# Fitting a minibinder to the helix and strand of CPE1496

The surface of UPF0237 protein CPE1496 covered here consists of a helix and a neighboring β-strand. An 88-residue minibinder lays its helix 2 against their largely nonpolar side chains and pairs its strand 2 with the target's strand. Both the structures and the effects on binding are computed, judged from predicted models of the interface rather than measured.

Target: MNAVITVVGKDKVGIIHGVSGILNENNVNILNISQTIMDGYFTMIMLTDISNSTKDISSLKEIFKEFSLKNSLDISVQHEDIFNSMHRI

Starting binder: SDDEEAALAARVNRLVDRIRRALETEDEVVVRFRIPAGRVPASGLVLKLLAGLVRLNYDVDIDLERVEDDDDGEPYYDAEARVRRARR

The two are predicted to dock like this:
């Protein structure tokens, strides 16, 4: 089971360390990272494998919500299937 | 250990420097490397490399494929990083 994590914010290095720490603590594997800087904003999309995660996706969403509020970030966590359906016309 | 951390940092710095120099003349650089499988590929080399490249305002795509052990060794991730100057 895969989840897509999207991150937007101004703090580039702090975002990377914080997100990576959360994934590591919950045994979430990264499959792909796509990252760019757009108009001074760090933007990142990660495809992750949550099959061996210690938390379900609802719990991961809450963890990332707390992290995003503390750091003034925009973070979303979605099942891969839901993410793909949102990109249809 | 301190020696392992220093070796990792040196490897990351060499990769970043090589990428930076190649991007002086190329539009995109592709680098391939292997990392020993740990619990999460986000620790160690991948994290440090991503941070170093982002600090230089590069756009970075990293793909990781887990390779199961077929010898006495541990599993590995085959990693590919595609790096280019950020578009502004």
């Amino acid at each position: 089971m895969n989840a897509v994590i999207t991150v937007v914010g101004k703090d580039k290095v702090g975002i990377i360390h914080g997100v990576s720490g959360i994934l590591n603590e919950n045994n979430v594997n990264i499959l792909n990272i796509s990252q760019t800087i757009m108009d001074g904003y760090f933007t990142m999309i990660m495809l992750t494998d949550i099959s061996n995660s210690t938390k379900d996706i609802s719990s991961l969403k809450e963890i990332f919500k707390e992290f995003s509020l503390k750091n003034s970030l925009d973070i979303s966590v979605q099942h891969e299937d839901i993410f793909n359906s949102m990109h249809r016309i | 250990s301190d020696d392992e951390e220093a070796a990792l940092a040196a490897r990351v710095n060499r990769l970043v420097d090589r990428i930076r120099r190649a991007l002086e003349t190329e539009d995109e650089v592709v680098v391939r490397f292997r990392i020993p499988a740990g619990r999460v590929p986000a620790s160690g080399l991948v994290l440090k490399l991503l941070a170093g490249l982002v600090r230089l305002n590069y756009d970075v795509d990293i793909d990781l494929e887990r390779v199961e052990d077929d010898d006495d060794g541990e599993p590995y991730y085959d990693a590919e990083a595609r790096v280019r100057r950020a578009r502004r």

Each variant is compared with the parent, the best design up to that point. Substituted residues belong to the binder, and the partners they touch belong to the target.

## Helix 2 and its neighboring strand

S43N/V60S changes Ser43, which has no steady contact, and Val60, which pairs backbone to backbone with the target's Gln35. The result is a large predicted gain, and this variant becomes the parent. Asn43 packs on Ile30 and hydrogen-bonds to the backbone of Val28 and Ile30, while Ser60 keeps the pairing and adds hydrogen bonds to Gln35. Either new anchor could outweigh a lost bond between the binder's Asp59 and Thr36.

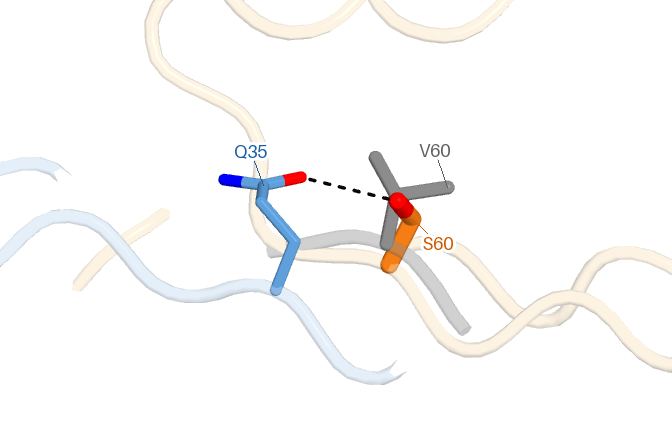
V60S beside Gln35, with the old side chain in gray, the new one in orange and target residues in blue. In every panel, a dashed line is a polar contact in that particular model; only those that persist from model to model count as bonds in the text.

In K48G/V54W/D59N/D63S, Lys48 has no steady partner, Val54 rests on Ile16, Gln35 and Phe42, Asp59 touches Thr36 and Ile37, and Asp63 hydrogen-bonds to Asn32. The combination is expected to hurt badly. Asn59 keeps its contacts, but Trp54 shifts toward Asp11, Lys12 and Val13, and Ser63 loses the bond. Tryptophan may be too bulky, and glycine may loosen the helix.

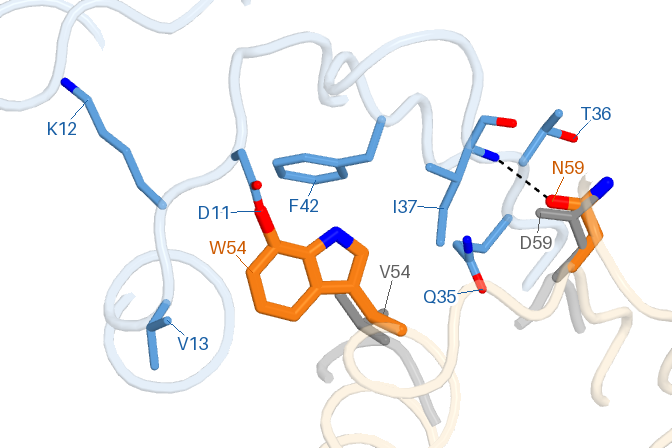
V54W and D59N with the target's Asp11, Lys12, Val13, Thr36, Ile37 and Phe42.

V54I/Y58D/D63S/L64V alters Val54 and Asp63 again, plus Tyr58, whose backbone bonds to Gln35, and Leu64, which pairs with Leu31. A large loss is predicted. The binder has no reliable placement, so contacts cannot identify the cause.

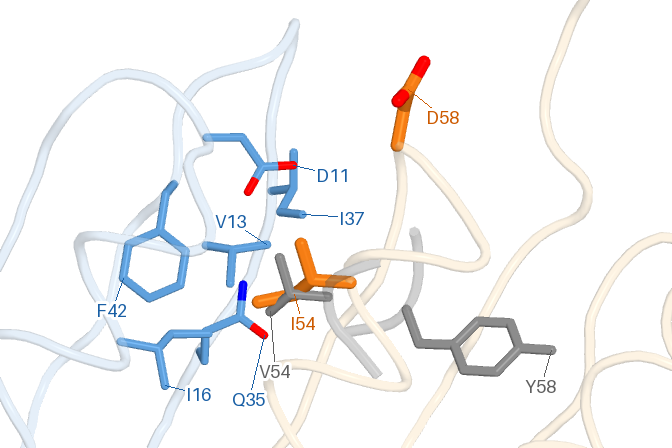
V54I and Y58D near the target's Val13, Ile16, Gln35, Ile37 and Phe42.

V54A/D61E shrinks Val54 and lengthens Asp61, which packs against and hydrogen-bonds to Ser34. The pair is predicted to be harmful. Glu61 bonds to Asn32 instead, and Ala54 keeps only Phe42, suggesting that a methyl group underfills this site.

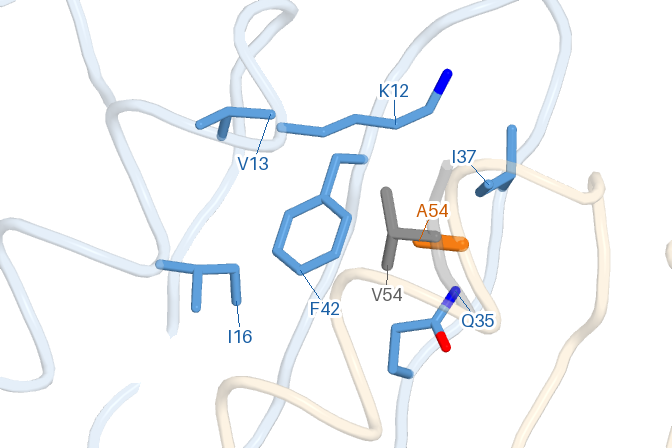
V54A among the target's Ile16, Gln35, Ile37 and Phe42.

## The nonpolar center and its borders

L47Y/L50A/Y58L/L64V replaces Tyr58, Leu64 and two central leucines: Leu47 lies on Ile16, Ser20 and Ile30, and Leu50 on Ile16, Ile33 and Gln35. This brings a large predicted loss. Tyr47 reaches Leu23 and Ile33, while Ala50 has only a backbone bond to Gln35. Neither covers Ile16, so poorer nonpolar packing is a plausible cause.

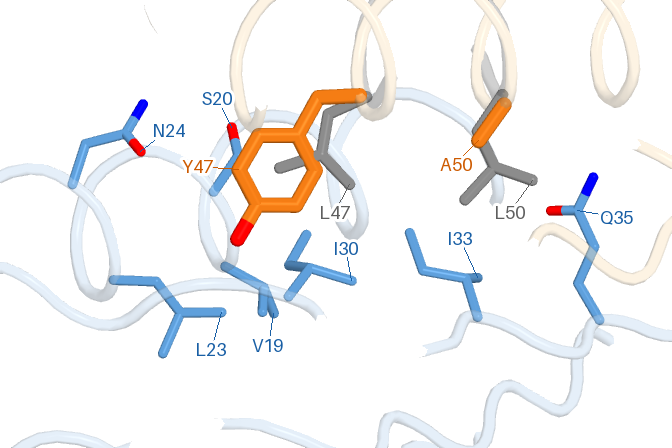
L47Y and L50A with the target's Ser20, Leu23, Ile30, Ile33 and Gln35.

N43T/L47Y/L50Q/D63L changes the same central leucines, along with Asn43, anchored at Val28 and Ile30, and Asp63, bonded to Asn32. It is expected to hurt. The binder docks differently, with Tyr47 on the target's Ile45 and His87, and Gln50 bonded to Ser34, Thr36 and Thr43. Losing polar anchors and leucine packing together may remove what favored the original position.

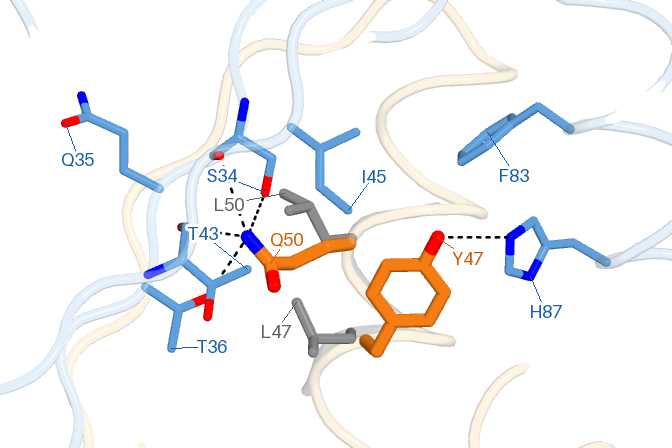
L50Q and L47Y near the target's Ser34, Thr36, Thr43, Ile45 and His87, with the parent overlaid on the variant's pose.

N43D/A51V/V54S/D59L touches the Asn43 anchor, Ala51 and Val54 on Ile16, and Asp59 beside Thr36. The predicted loss is large, and no dependable docking emerges. One possible factor is that aspartate, unlike asparagine, cannot donate a side-chain hydrogen bond to backbone carbonyls.

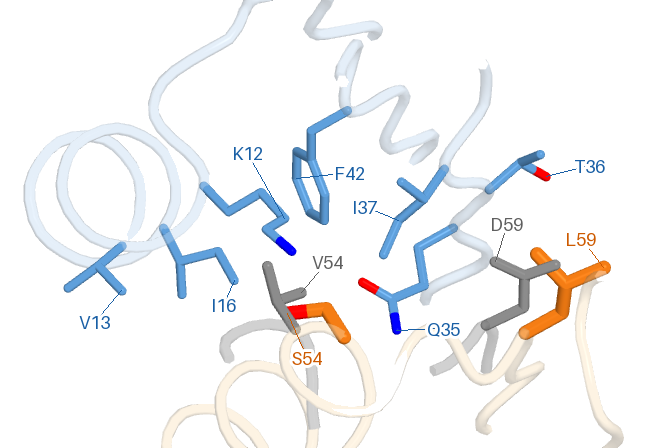
V54S and D59L near the target's Ile16, Gln35, Thr36, Ile37 and Phe42.

L50I/D61I/I62V/L64E changes Leu50 in the center and three strand residues: Asp61 on Ser34, Ile62 bonded through its backbone to Asn32 and Ile33, and Leu64 paired with Leu31. These are predicted to be very harmful. The modelled complex is too uncertain to show why.

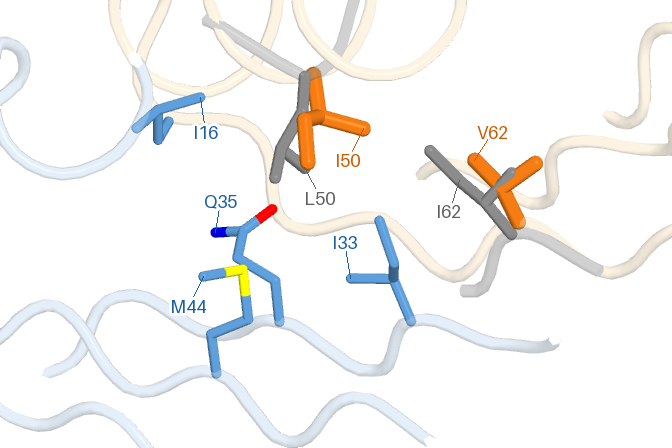
L50I and I62V overlaid on the parent's pose, near the target's Ile16, Ile33, Gln35 and Met44.

## Around the target's Gln35 and Ile37

In P41S/Y58L/D59S/Y77F, Pro41 and Tyr77 only graze Asn24 and Asn29, respectively, while Tyr58 bonds to Gln35 and Asp59 contacts Thr36 and Ile37. A predicted loss follows. Leu58 and Ser59 keep their hydrogen bonds, but Ser59 no longer packs on Thr36, which may contribute.

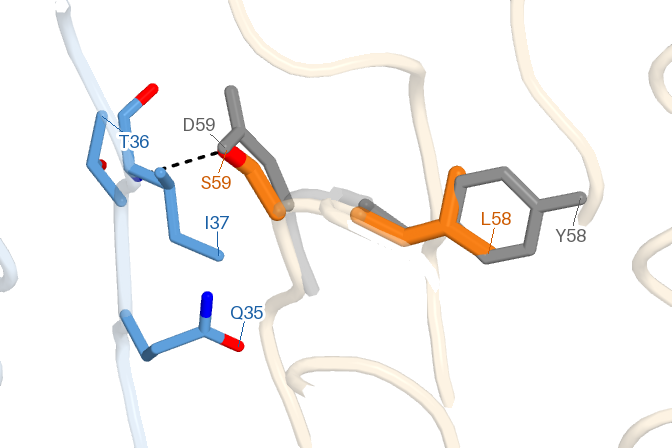
D59S and Y58L alongside the target's Gln35, Thr36 and Ile37.

N43L/V54I replaces the amide bonded to Val28 and Ile30 and enlarges the valine on Ile16, Gln35 and Phe42. This is expected to hurt severely, and the binder's position becomes uncertain. Leucine cannot make asparagine's side-chain hydrogen bonds, though crowding by Ile54 could also matter.

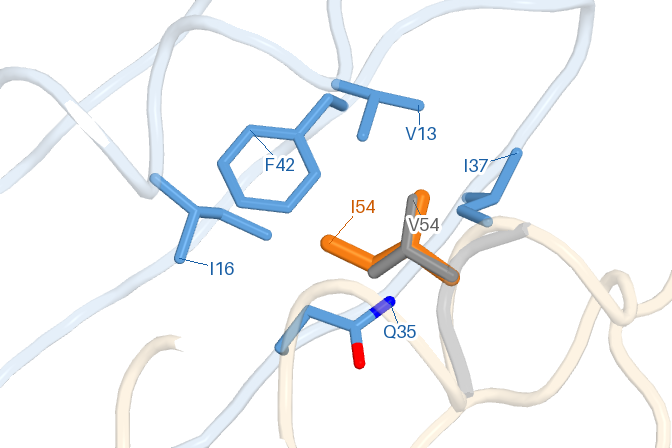
V54I overlaid on the parent's pose, near the target's Ile16, Gln35, Ile37 and Phe42.

D59Q/S60N/D61N/L64V reworks strand residues facing Thr36, Gln35, Ser34 and Leu31, respectively. The variant is predicted to be harmful. Backbone pairing survives, but Asn61 switches to Asn32, and the backbone bond from the binder's Tyr58 to Gln35 disappears. The larger Asn60 may fit less neatly than serine.

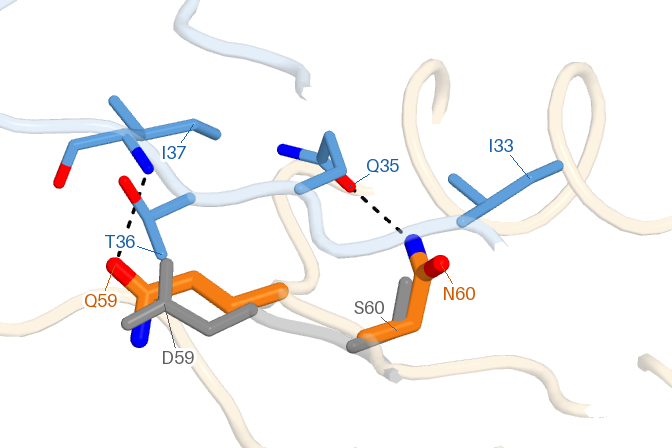
S60N and D59Q beside the target's Ile33, Gln35, Thr36 and Ile37.

R55K/N57Y/D59G/R88S changes Arg55 on Val13, Asp59 on Thr36 and Ile37, and Asn57 and Arg88, which only brush Ile37 and Asp39, respectively. The outcome is a large predicted loss, without a trustworthy pose. Glycine might make the strand too flexible, but no contacts are available to support that idea.

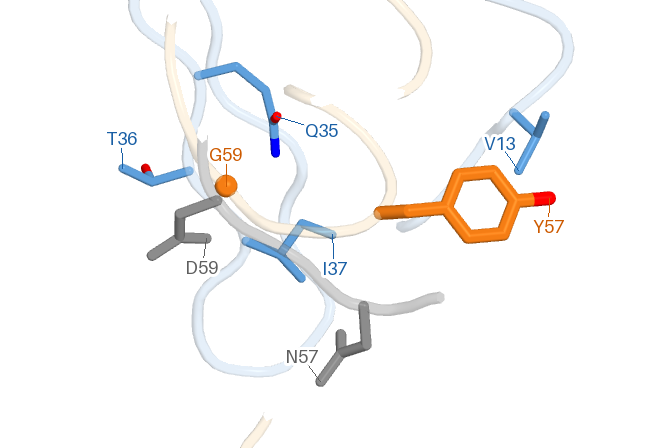
N57Y and D59G overlaid on the parent's pose, near the target's Val13, Gln35, Thr36 and Ile37.

## Along helix 2 and both ends of strand 2

G44S/L50V/D59N/D61E changes Gly44, which has no steady contact, Leu50 on Ile16, Ile33 and Gln35, Asp59 on Thr36 and Ile37, and Asp61 on Ser34. It is expected to help, and becomes the parent. Ser44 hydrogen-bonds to Asn24. Val50 gives up Ile16, but the binder's Leu47 gains Val19 and Met44, and its Val46 gains Ile33, so the smaller residue may let the helix settle closer. Asn59 keeps the old contacts and Glu61 makes hardly any. Both also occur in losing variants, and no substitution can be credited alone.

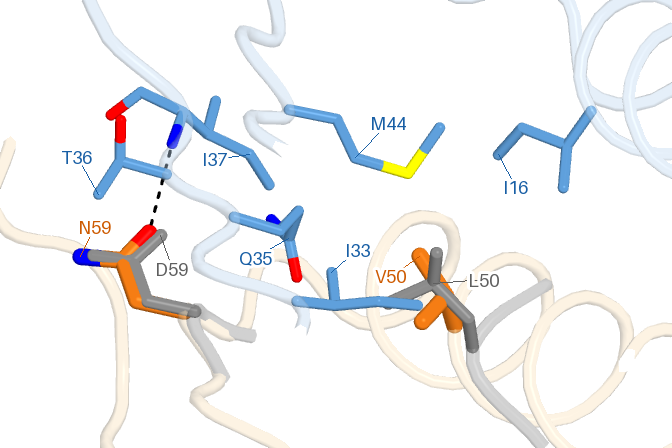
L50V and D59N with the target's Ile16, Ile33, Gln35, Thr36, Ile37 and Met44.

V54G/I62V/D63L/A86R alters Val54, now on Gln35 and Ile37, Ile62 at Asn32 and Ile33, Asp63 at Asn32, and Ala86, which skims Ile37. A loss is predicted. Arg86 gains a bond to the Ile37 backbone, but this apparently cannot offset the packing lost with Gly54 and both hydrogen bonds lost at Asn32.

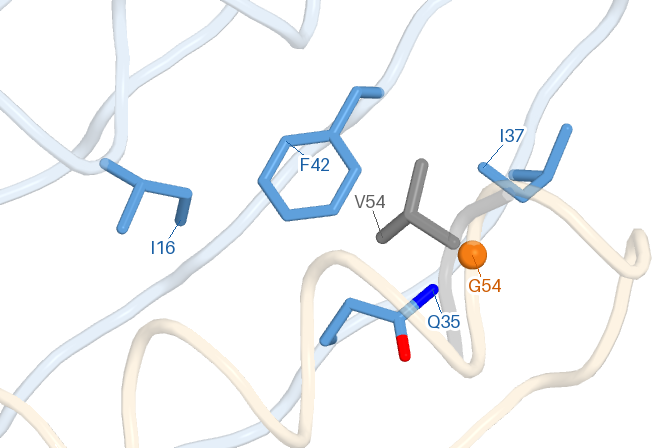
V54G near the target's Ile16, Gln35, Ile37 and Phe42.

N57R/L64V changes Asn57, in slight contact with Ile37, and Leu64, which packs on Ile30 and pairs with Leu31. The two are predicted to be very harmful. The binder relocates: Val64 pairs with Ile37, and Arg57 forms a salt bridge with the target's Glu80. Shortening Leu64 may weaken the original strand alignment, or arginine may favor the competing one.

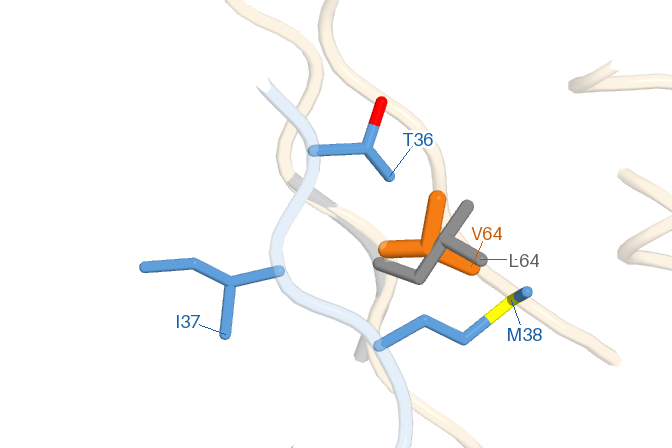
L64V with the target's Thr36, Ile37 and Met38, with the parent overlaid on the variant's pose.

A51P/V54I/D63T/L64K replaces Ala51 on Ile16, Val54 on Gln35 and Ile37, Asp63 at Asn32, and Leu64 at Ile30 and Leu31. It gives a large predicted loss. Ile54 touches more of the target and Lys64 bonds to Asn29, but Thr63 loses the Asn32 bond. The binder's Ser44 also releases Asn24, and its Leu47 leaves Ile16 and Val19, perhaps because proline distorts the helix.

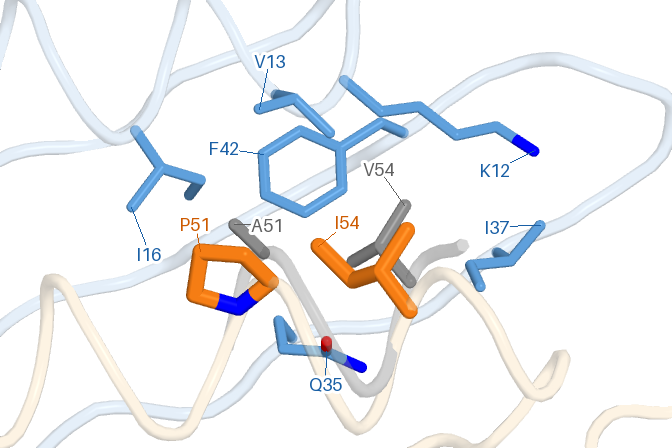
V54I and A51P among the target's Lys12, Ile16, Gln35, Ile37 and Phe42.

## The interface as a whole

The best design carries S43N/G44S/L50V/D59N/V60S/D61E. Its interface is confidently modelled, with a large predicted gain over the start.

Final binder: SDDEEAALAARVNRLVDRIRRALETEDEVVVRFRIPAGRVPANSLVLKLVAGLVRLNYNSEIDLERVEDDDDGEPYYDAEARVRRARR

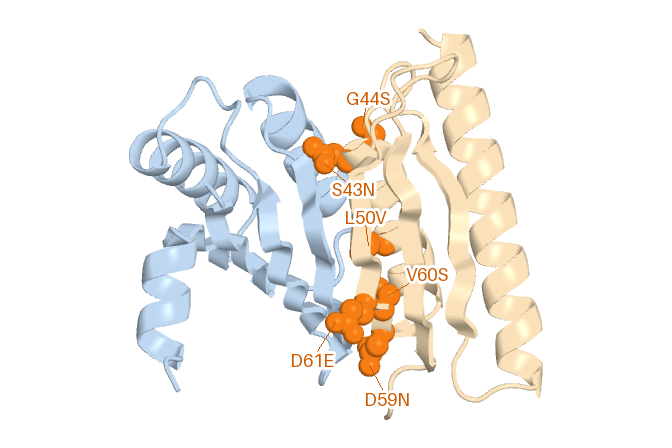
The final complex, with the target in pale blue, the binder in pale orange and side chains that differ from the start as orange spheres.

The predictions favor a nonpolar center bordered by small polar anchors. Binder Leu47, Val46, Val50 and Ala51 cover the patch around the target's Ile16, Val19, Ile30, Ile33 and Met44. Binder position 54 appears to suit valine, since every variant with a larger or smaller residue there loses, although always alongside other changes. At the helix's start, the favored residues are Asn43, whose amide reaches the target's Val28 and Ile30 backbone, and Ser44, bonded to Asn24.

Along strand 2, the models favor backbone pairing with the target's Leu31, Ile33 and Gln35, supported by the binder's Ser60 at Gln35, Asp63 at Asn32, Leu64 on Ile30, and aspartate or asparagine at position 59. They argue against replacing Asn43, Asp63 or Leu64, putting aromatic bulk at 47 or 54, or introducing glycine or proline into the middle of the contacting helix.